The target is a DUF3861 family protein.

Target sequence: MQKRSNKYYLTLSLKEYANGDTEPAKELGIEFDNHDEIFGIIQRIKDKNIFENPYEATQFALGLKLFSEIKLKHRNNPLFDELNEVFPVFMKKLKSL

Starting minibinder sequence: GSMELVDLFYQADRELKASGLSEEEKDYFAYEAHSVEWSGLNPEHPGETEAQQIERIKRLIADLRRAAA

Predicted structure:
């Protein structure tokens, strides 16, 4: 049974090194699918106002969503065993904020 | 908060792992559980209460059992 998903393109560009240099330029782009509309999820987490600023909320929400999708796809990989134990508790706590 | 929702996620995971379902079927049920886990943060389920989430995961487990039977 095929399940339709949204198709995404994510670009990451290194804007400035810690020492202030802008070279060498570094950029990556990735394509990925996700069953969820991620921008709505980002906005919902931003609306919780639990971080210092909206960029932190966006960074957190995007990272959490991408990470959780990979963890789901590889749910049988023992790398995630301890996280799989605590993740439902973490998500319940996040949702209650 | 209540541990019932969390316990149901663990139950779904255990039953899915033990099932003889195909990988495609297992993916379906795993993604459905993921949808419940993200409920409240996903605008497709705005305002879904913990009680409603519990009912969704219970329904998921029942469907899983029927598919595995």
């Amino acid at each position: 049974m095929q399940k339709r998903s949204n198709k995404y393109y994510l670009t990451l560009s290194l804007k400035e090194y810690a020492n202030g240099d802008t070279e060498p330029a570094k950029e990556l782009g990735i394509e990925f699918d996700n069953h969820d509309e991620i921008f709505g999820i980002i906005q919902r987490i931003k609306d919780k106002n639990i971080f210092e600023n909206p960029y932190e909320a966006t960074q957190f929400a995007l990272g959490l969503k991408l990470f959780s999708e990979i963890k789901l796809k590889h749910r049988n990989n023992p790398l995630f065993d301890e996280l799989n134990e605590v993740f439902p508790v973490f998500m319940k706590k996040l949702k209650s904020l | 908060g209540s541990m019932e929702l969390v316990d149901l996620f663990y139950q779904a995971d255990r039953e899915l792992k033990a099932s003889g379902l195909s990988e495609e079927e297992k993916d379906y049920f795993a993604y459905e559980a993921h949808s419940v886990e993200w409920s409240g943060l996903n605008p497709e389920h705005p305002g879904e209460t913990e009680a409603q989430q519990i009912e969704r995961i219970k329904r998921l487990i029942a469907d899983l059992r029927r598919a595995a039977a």

All structures and binding changes here are computed predictions, and none is confirmed by measurement.

## Candidate 1

Q: Is predicted binding gained or reduced with the binder mutations Ser2Phe and Trp38Tyr?

A: Reduced, so the starting design stays. Binder Ser2 only grazes target Lys92, but Trp38, in helix 2, nestles among target Ile41, Leu64, Lys65, Ser68 and Met91. The smaller, more polar tyrosine may fill this largely nonpolar pocket poorly. However, the candidate cannot be placed reliably on the target, and neither mutation is tested alone.

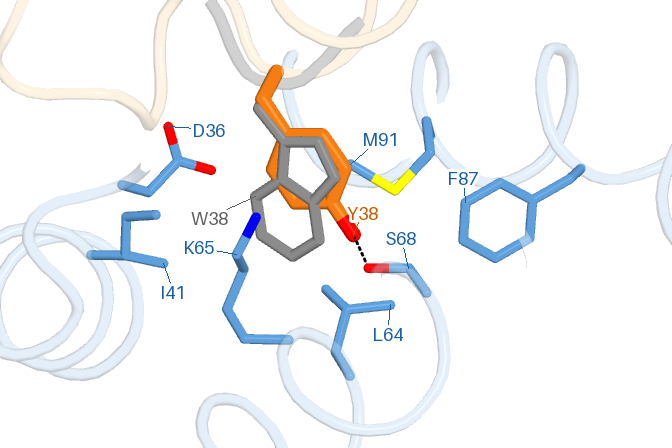
Trp38Tyr, with the old side chain gray, the new one orange, and target residues including Ile41, Leu64 and Met91 blue. The close-ups each come from a single predicted structure, whose polar contacts are dashed; the discussion ignores those that don't recur across predictions.

## Candidate 2

Q: Would swapping the starting design for the Asp13Gln candidate improve predicted binding?

A: Yes, an improvement, and Gln13 is carried forward. Asp13, in binder helix 1, has no lasting contact with the target, whereas glutamine hydrogen-bonds to the backbone of target Asn84. The benefit may come from that bond or from shedding a negative charge near an acidic stretch of the target. Elsewhere, binder Glu23 gains hydrogen bonds to target Arg75 and Asn76.

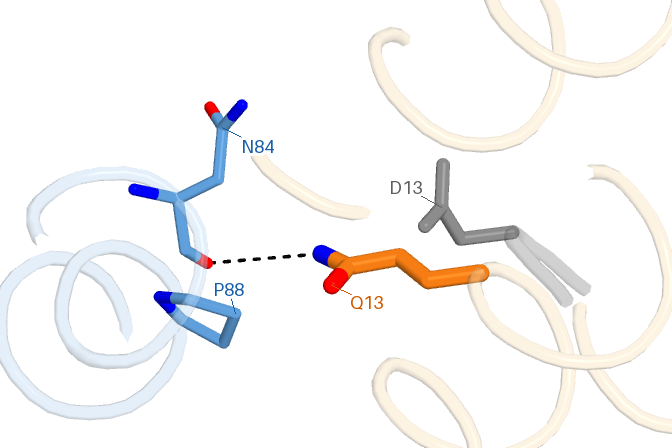
Asp13Gln beside target Asn84 and Pro88.

## Candidate 3

Q: Is modelled binding worse or better with Lys26Leu and Trp38Met?

A: Far worse, and both are dropped. Binder position 26 hardly reaches target Arg75 with either side chain. Met38 touches target Phe87 and Met91 but gives up tryptophan's contacts with Ile41, Leu64, Lys65 and Ser68, including a hydrogen bond to Ser68. A slender, flexible side chain probably cannot replace the broad ring, making this the likelier cause.

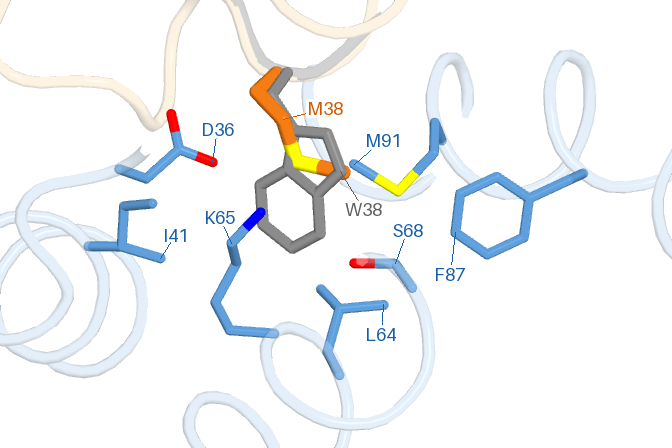
Trp38Met among target Ile41, Leu64, Lys65, Ser68, Phe87 and Met91.

## Candidate 4

Q: Do Phe9Trp and Lys26Val bring a gain or a reduction in predicted binding?

A: A reduction, so neither is kept. In binder helix 1, Trp9 rests on target Pro88 as phenylalanine does, adding bulk without finding another partner. Binder position 26 remains at the fringe of target Arg75, while binder Glu23 loses its bonds to Arg75 and Asn76. The contacts do not reveal which mutation is responsible.

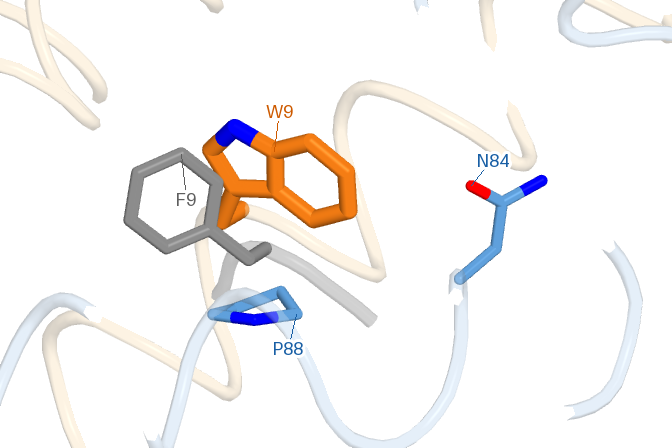
Phe9Trp near target Asn84 and Pro88.

## Candidate 5

Q: Would adding Val36Asp, Leu41Trp and Pro43Trp to the best design so far improve its expected binding?

A: No, a large setback, and all three are discarded. Beforehand, the backbone of binder Val36 bonds to target Lys95, while binder Leu41 lies against target Leu94 and Lys95, and binder Pro43 against target Gly40. Two bulky rings may overcrowd this binder loop, but the candidate has no dependable bound structure to confirm that.

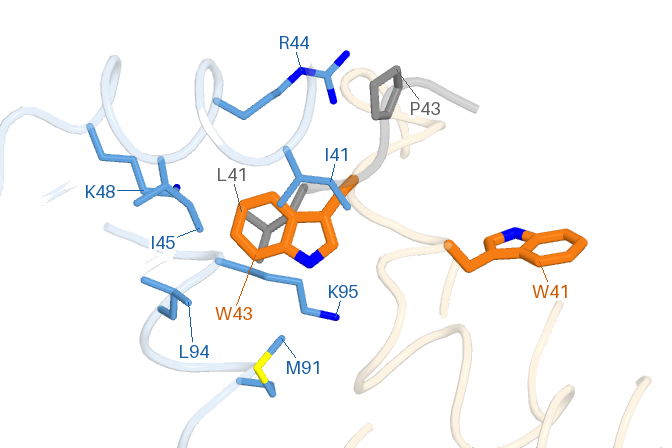
Leu41Trp and Pro43Trp laid onto the earlier design's pose, near target Ile41, Arg44, Leu94 and Lys95.

## Candidate 6

Q: Is binding predicted to be worse or better with Glu37Tyr and Asn42Tyr?

A: Far worse, and neither is retained. Binder Glu37 lies against target Phe87 and Met91, with its backbone bonded to Lys95, and binder Asn42 hydrogen-bonds to target Asp36. Aromatic rings may be too large at one or both sites. The candidate's placement is uncertain, so its own contacts are unknown.

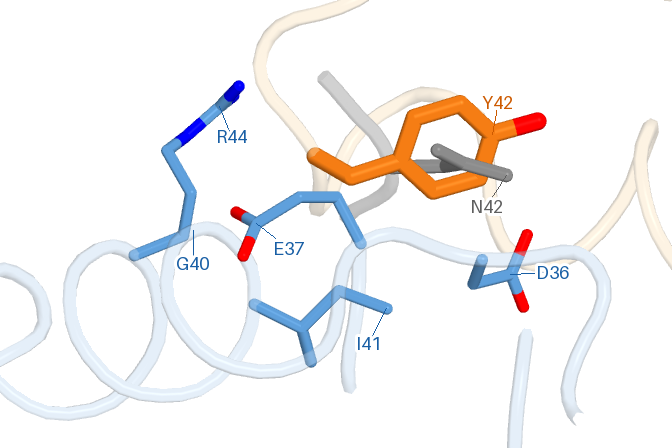
Asn42Tyr near target Asp36, Ile41 and Arg44.

## Candidate 7

Q: Is computed binding gained or reduced with Asn42Leu?

A: Reduced, so Asn42 stays. In the binder loop, leucine leans on target Asp36 and Ile41 but cannot supply asparagine's hydrogen bond to Asp36. Binder Trp38 also loses its hydrogen bond to target Ser68. A greasy side chain is probably a poor neighbour for a carboxylate, which prefers water or polar groups.

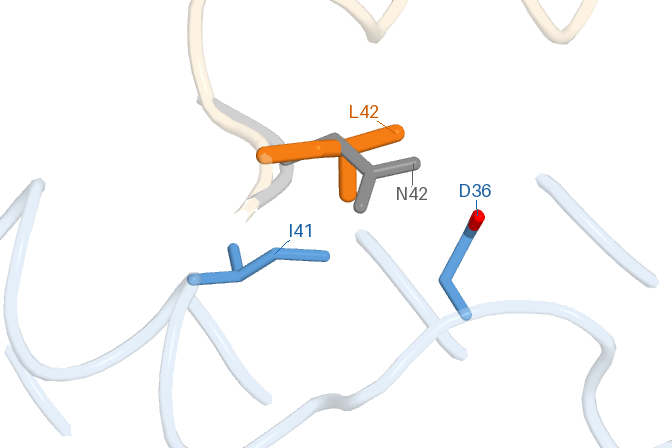
Asn42Leu beside target Asp36 and Ile41.

## Candidate 8

Q: Would switching to the candidate with His34Glu and Glu37Asp improve predicted binding?

A: No, a major setback, and both are left behind. In binder helix 2, His34 hydrogen-bonds to target Lys65 and sits against Ser68 and Leu72, while binder Glu37 covers target Phe87 and Met91. The mutations plausibly push negative charge too close to these nonpolar surfaces, although no trustworthy complex emerges and their effects cannot be separated.

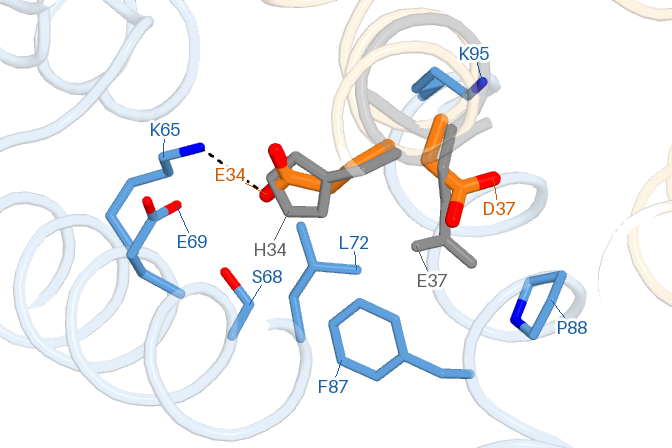
His34Glu and Glu37Asp with target Lys65, Ser68, Leu72, Phe87 and Lys95.

## Candidate 9

Q: Is modelled binding worse or better with Tyr10Arg and Pro43Asp?

A: Far better, and both are carried forward. In binder helix 1, Arg10 keeps tyrosine's hydrogen bond to the backbone of target Glu85 and adds a salt bridge to its side chain, giving up contact with Pro88. Binder Asp43 leaves target Gly40 and only brushes Arg44. The new charge pair at position 10 is a plausible contributor, but loop contacts also shift, so the gain belongs to the two mutations together.

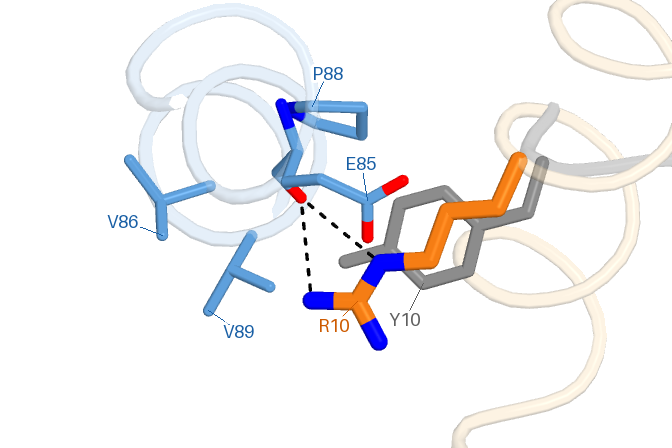
Tyr10Arg beside target Glu85, Pro88 and Val89.

## Candidate 10

Q: Is predicted binding gained or reduced with Arg10Trp and Asp43Glu?

A: Neither; it is about the same, so Arg10 and Asp43 remain. Binder Trp10 forfeits the salt bridge to target Glu85 but keeps the bond to its backbone and meets Val89. The longer binder Glu43 forms a salt bridge with target Arg44. These gains and losses may offset each other.

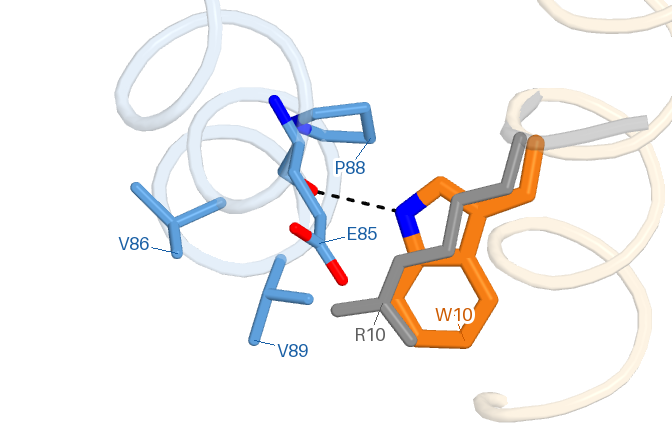
Arg10Trp beside target Glu85, Pro88 and Val89.

## Candidate 11

Q: Would replacing the best design so far with the Asn42Asp candidate improve expected binding?

A: No, it is a lateral change, and Asn42 stays. Binder Asp42 still touches target Ile41, but the hydrogen bond to target Asp36 gives way to two negative charges close together. A new hydrogen bond from binder His34 to target Glu69 may compensate. Given leucine's result, being small and polar seems to matter more at position 42 than making that particular bond.

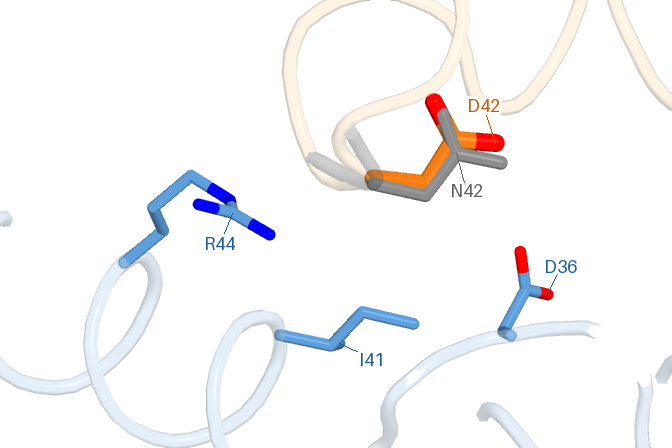
Asn42Asp near target Asp36, Ile41 and Arg44.

## Candidate 12

Q: Is computed binding worse or better with Ser39Tyr and Glu44Arg?

A: Far worse, and both loop mutations are dropped. Binder Tyr39 keeps the backbone bond to target Lys95. Binder Arg44 replaces a likely repulsion from target Asp36 with a salt bridge and bonds to the backbone of target His35. These attractive-looking contacts do not explain the result. Binder Glu23 loses its bonds to target Arg75 and Asn76, but the cost of that is unclear.

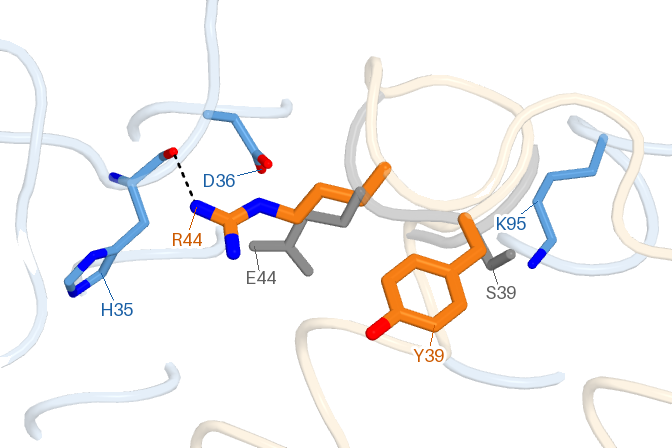
Glu44Arg and Ser39Tyr with target His35, Asp36 and Lys95.

## Candidate 13

Q: Do Phe9Leu, Ser39Gly and Gly40Asp bring a gain or a reduction in predicted binding?

A: A gain, and all three are carried forward. Binder Leu9 covers target Pro88 with less bulk. In the binder loop, Gly39 loses the backbone bond to target Lys95, while Asp40 puts a possibly helpful negative charge at the edge of target Arg44 and Lys95. Binder Ser2 and Val6 also pick up target Lys92. No single mutation can take the credit. Binder Glu23 loses its bonds here too, so they appear dispensable.

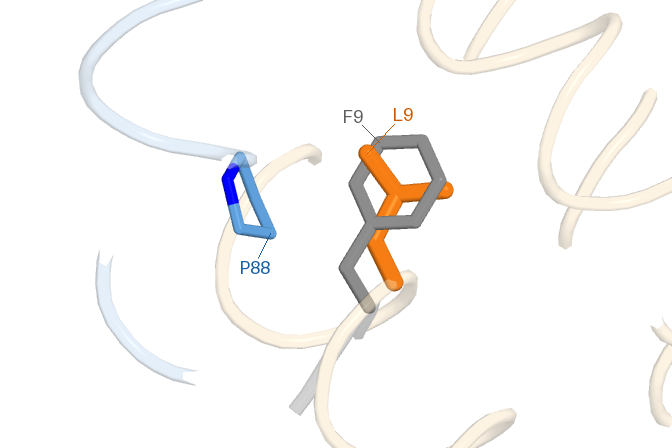
Phe9Leu against target Pro88.

## Candidate 14

Q: Would adopting Ala30Glu and Glu50Phe improve modelled binding?

A: No, a setback, so neither is kept. Binder Glu30 rests on target Arg75 as alanine does. In binder helix 3, Phe50 lies along target Lys92 and Lys95 but sacrifices glutamate's salt bridge to Lys92. Losing that charge pair is the likelier cause, since a ring cannot balance the lysines' positive tips.

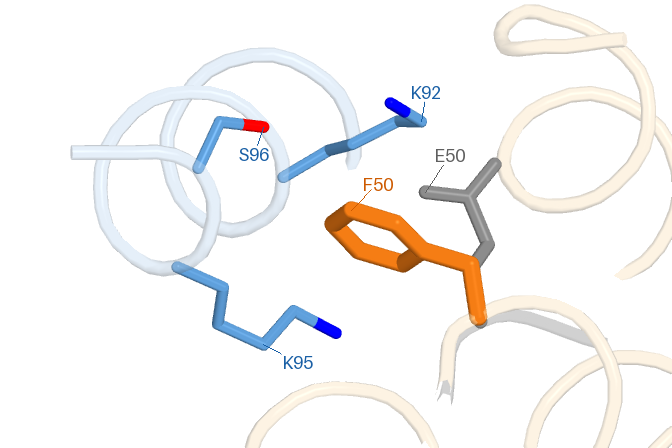
Glu50Phe beside target Lys92, Lys95 and Ser96.

## Candidate 15

Q: Is binding expected to be worse or better with Val6Gln, His34Ser and Gly39Arg?

A: Far worse, and all are discarded. Binder Gln6 stays on target Pro88 and Val89 but loses Lys92. Binder Ser34 retains target Leu72 but lacks histidine's hydrogen bond to Lys65 and contact with Ser68. Binder Arg39 merely skims target Lys95, another positive residue. Shrinking position 34 is a plausible cause, though any of the three could contribute.

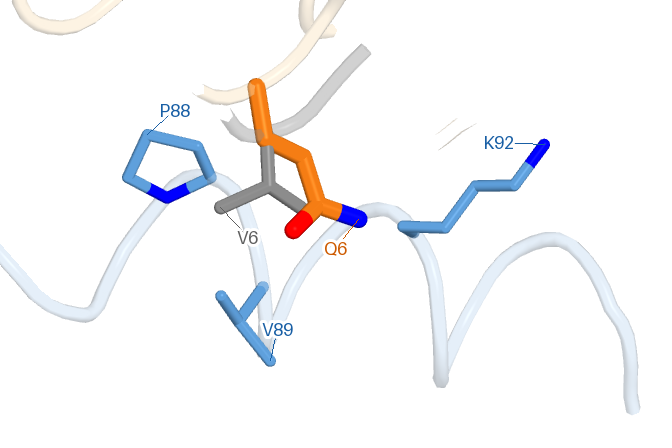
Val6Gln near target Pro88, Val89 and Lys92.

## Candidate 16

Q: Is predicted binding gained or reduced with Tyr31Glu?

A: Neither; it is essentially unchanged, and Tyr31 stays. The tyrosine, in binder helix 2, lies against target Lys3 and His35, whereas glutamate makes only glancing contact with His35 and Leu72. Either the ring contributes little, or a new hydrogen bond between binder His34 and target Glu69 makes up for it.

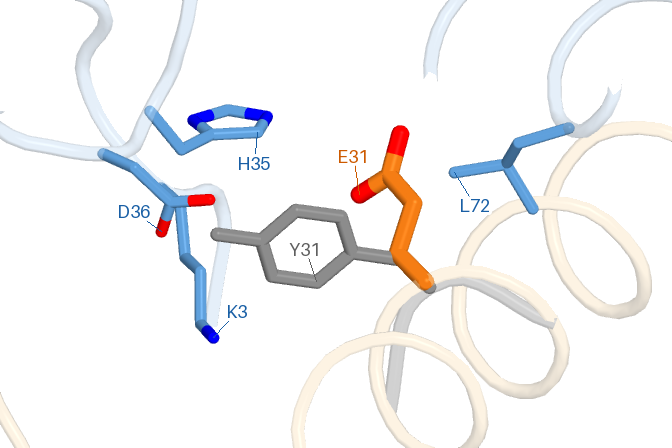
Tyr31Glu with target Lys3, His35, Asp36 and Leu72.

## Candidate 17

Q: Would trading the best design so far for the candidate with Gln13Ser, Glu24Val and Asp43Pro improve predicted binding?

A: No, it is a sideways move and is not adopted. Binder Ser13 loses the bond to target Asn84, and binder position 24 has no consistent partner either way. Binder Pro43 gives up a salt bridge with target Arg44, but escapes the like charge of target Glu37 and settles on target Gly40 and Ile41. These trades may cancel, and position 13 may chiefly benefit from being uncharged.

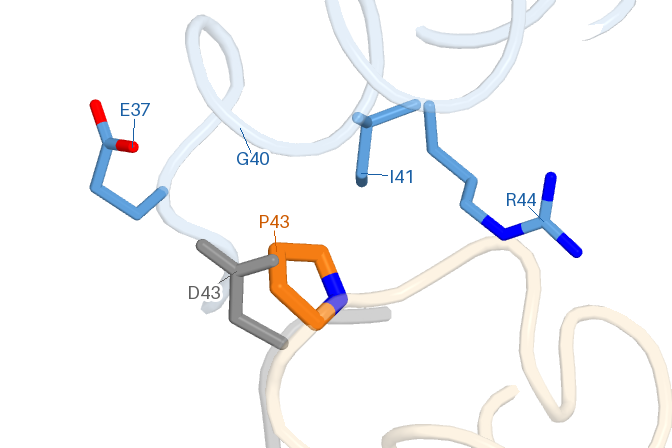
Asp43Pro near target Glu37, Gly40, Ile41 and Arg44.

## Candidate 18

Q: Is computed binding worse or better with Asp27Trp?

A: Neither; it is about level, so Asp27 remains. This residue in binder helix 2 exchanges a salt bridge with target Arg75 for nonpolar contact with target Leu72, while binder Tyr31 and His34 gain hydrogen bonds to target Asp36 and Glu69, respectively. This patch offers both charged and greasy partners, so it seems to accept either chemistry.

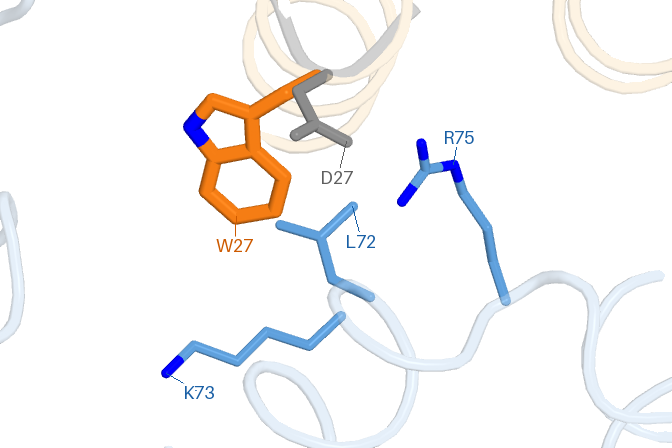
Asp27Trp beside target Leu72, Lys73 and Arg75.

## Candidate 19

Q: Is modelled binding gained or reduced with Val6Pro?

A: Neither; it is much the same, and Val6 is kept. Binder Pro6 meets target Pro88, Val89 and Lys92 just as valine does, although binder Ser2 loses its backbone bond to Lys92. Proline is similarly compact and nonpolar, and is probably tolerated because it sits early in helix 1.

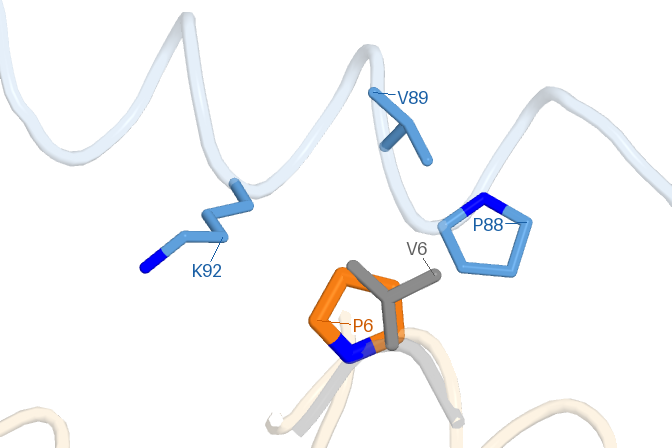
Val6Pro against target Pro88, Val89 and Lys92.

## The best design and what the target wants

The best design overall is candidate 13, which is predicted to bind far better than the start, with a confidently modelled interface. It carries Phe9Leu, Tyr10Arg, Asp13Gln, Ser39Gly, Gly40Asp and Pro43Asp.

Final sequence: GSMELVDLLRQAQRELKASGLSEEEKDYFAYEAHSVEWGDLNDEHPGETEAQQIERIKRLIADLRRAAA

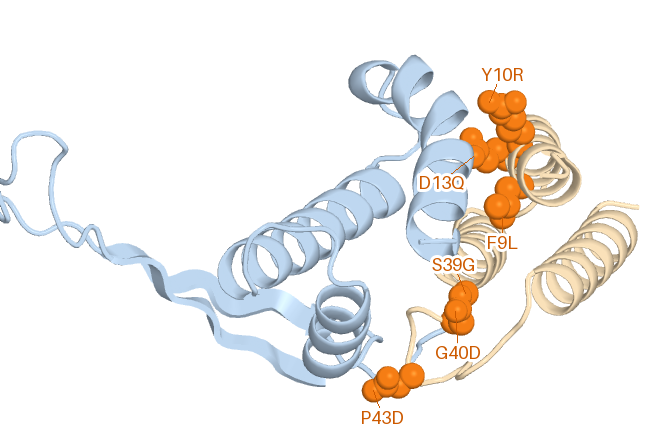
The final complex, with the target pale blue, the binder pale orange and side chains that differ from the start as orange spheres.

The predictions favor a core built on binder helix 2: the broad Trp38 ring among target Ile41, Leu64, Lys65 and Met91, binder His34 bonded to target Lys65, and binder Glu37 across target Phae87 and Met91. Every candidate altering this trio fares worse, though always with more than one mutation.

On binder helix 1, they favor modest nonpolar side chains at positions 6 and 9 against target Pro88, arginine at 10 facing target Glu85, and a neutral polar residue at 13. The binder loop does well with Gly39, Asp40, Leu41 and a small polar residue at 42, and an acid at binder position 50 appears to suit target Lys92. Binder positions 27, 31 and 43 allow some variety.

The predictions argue against shrinking the core side chains, putting a greasy residue beside target Asp36, or crowding the binder loop with aromatic rings.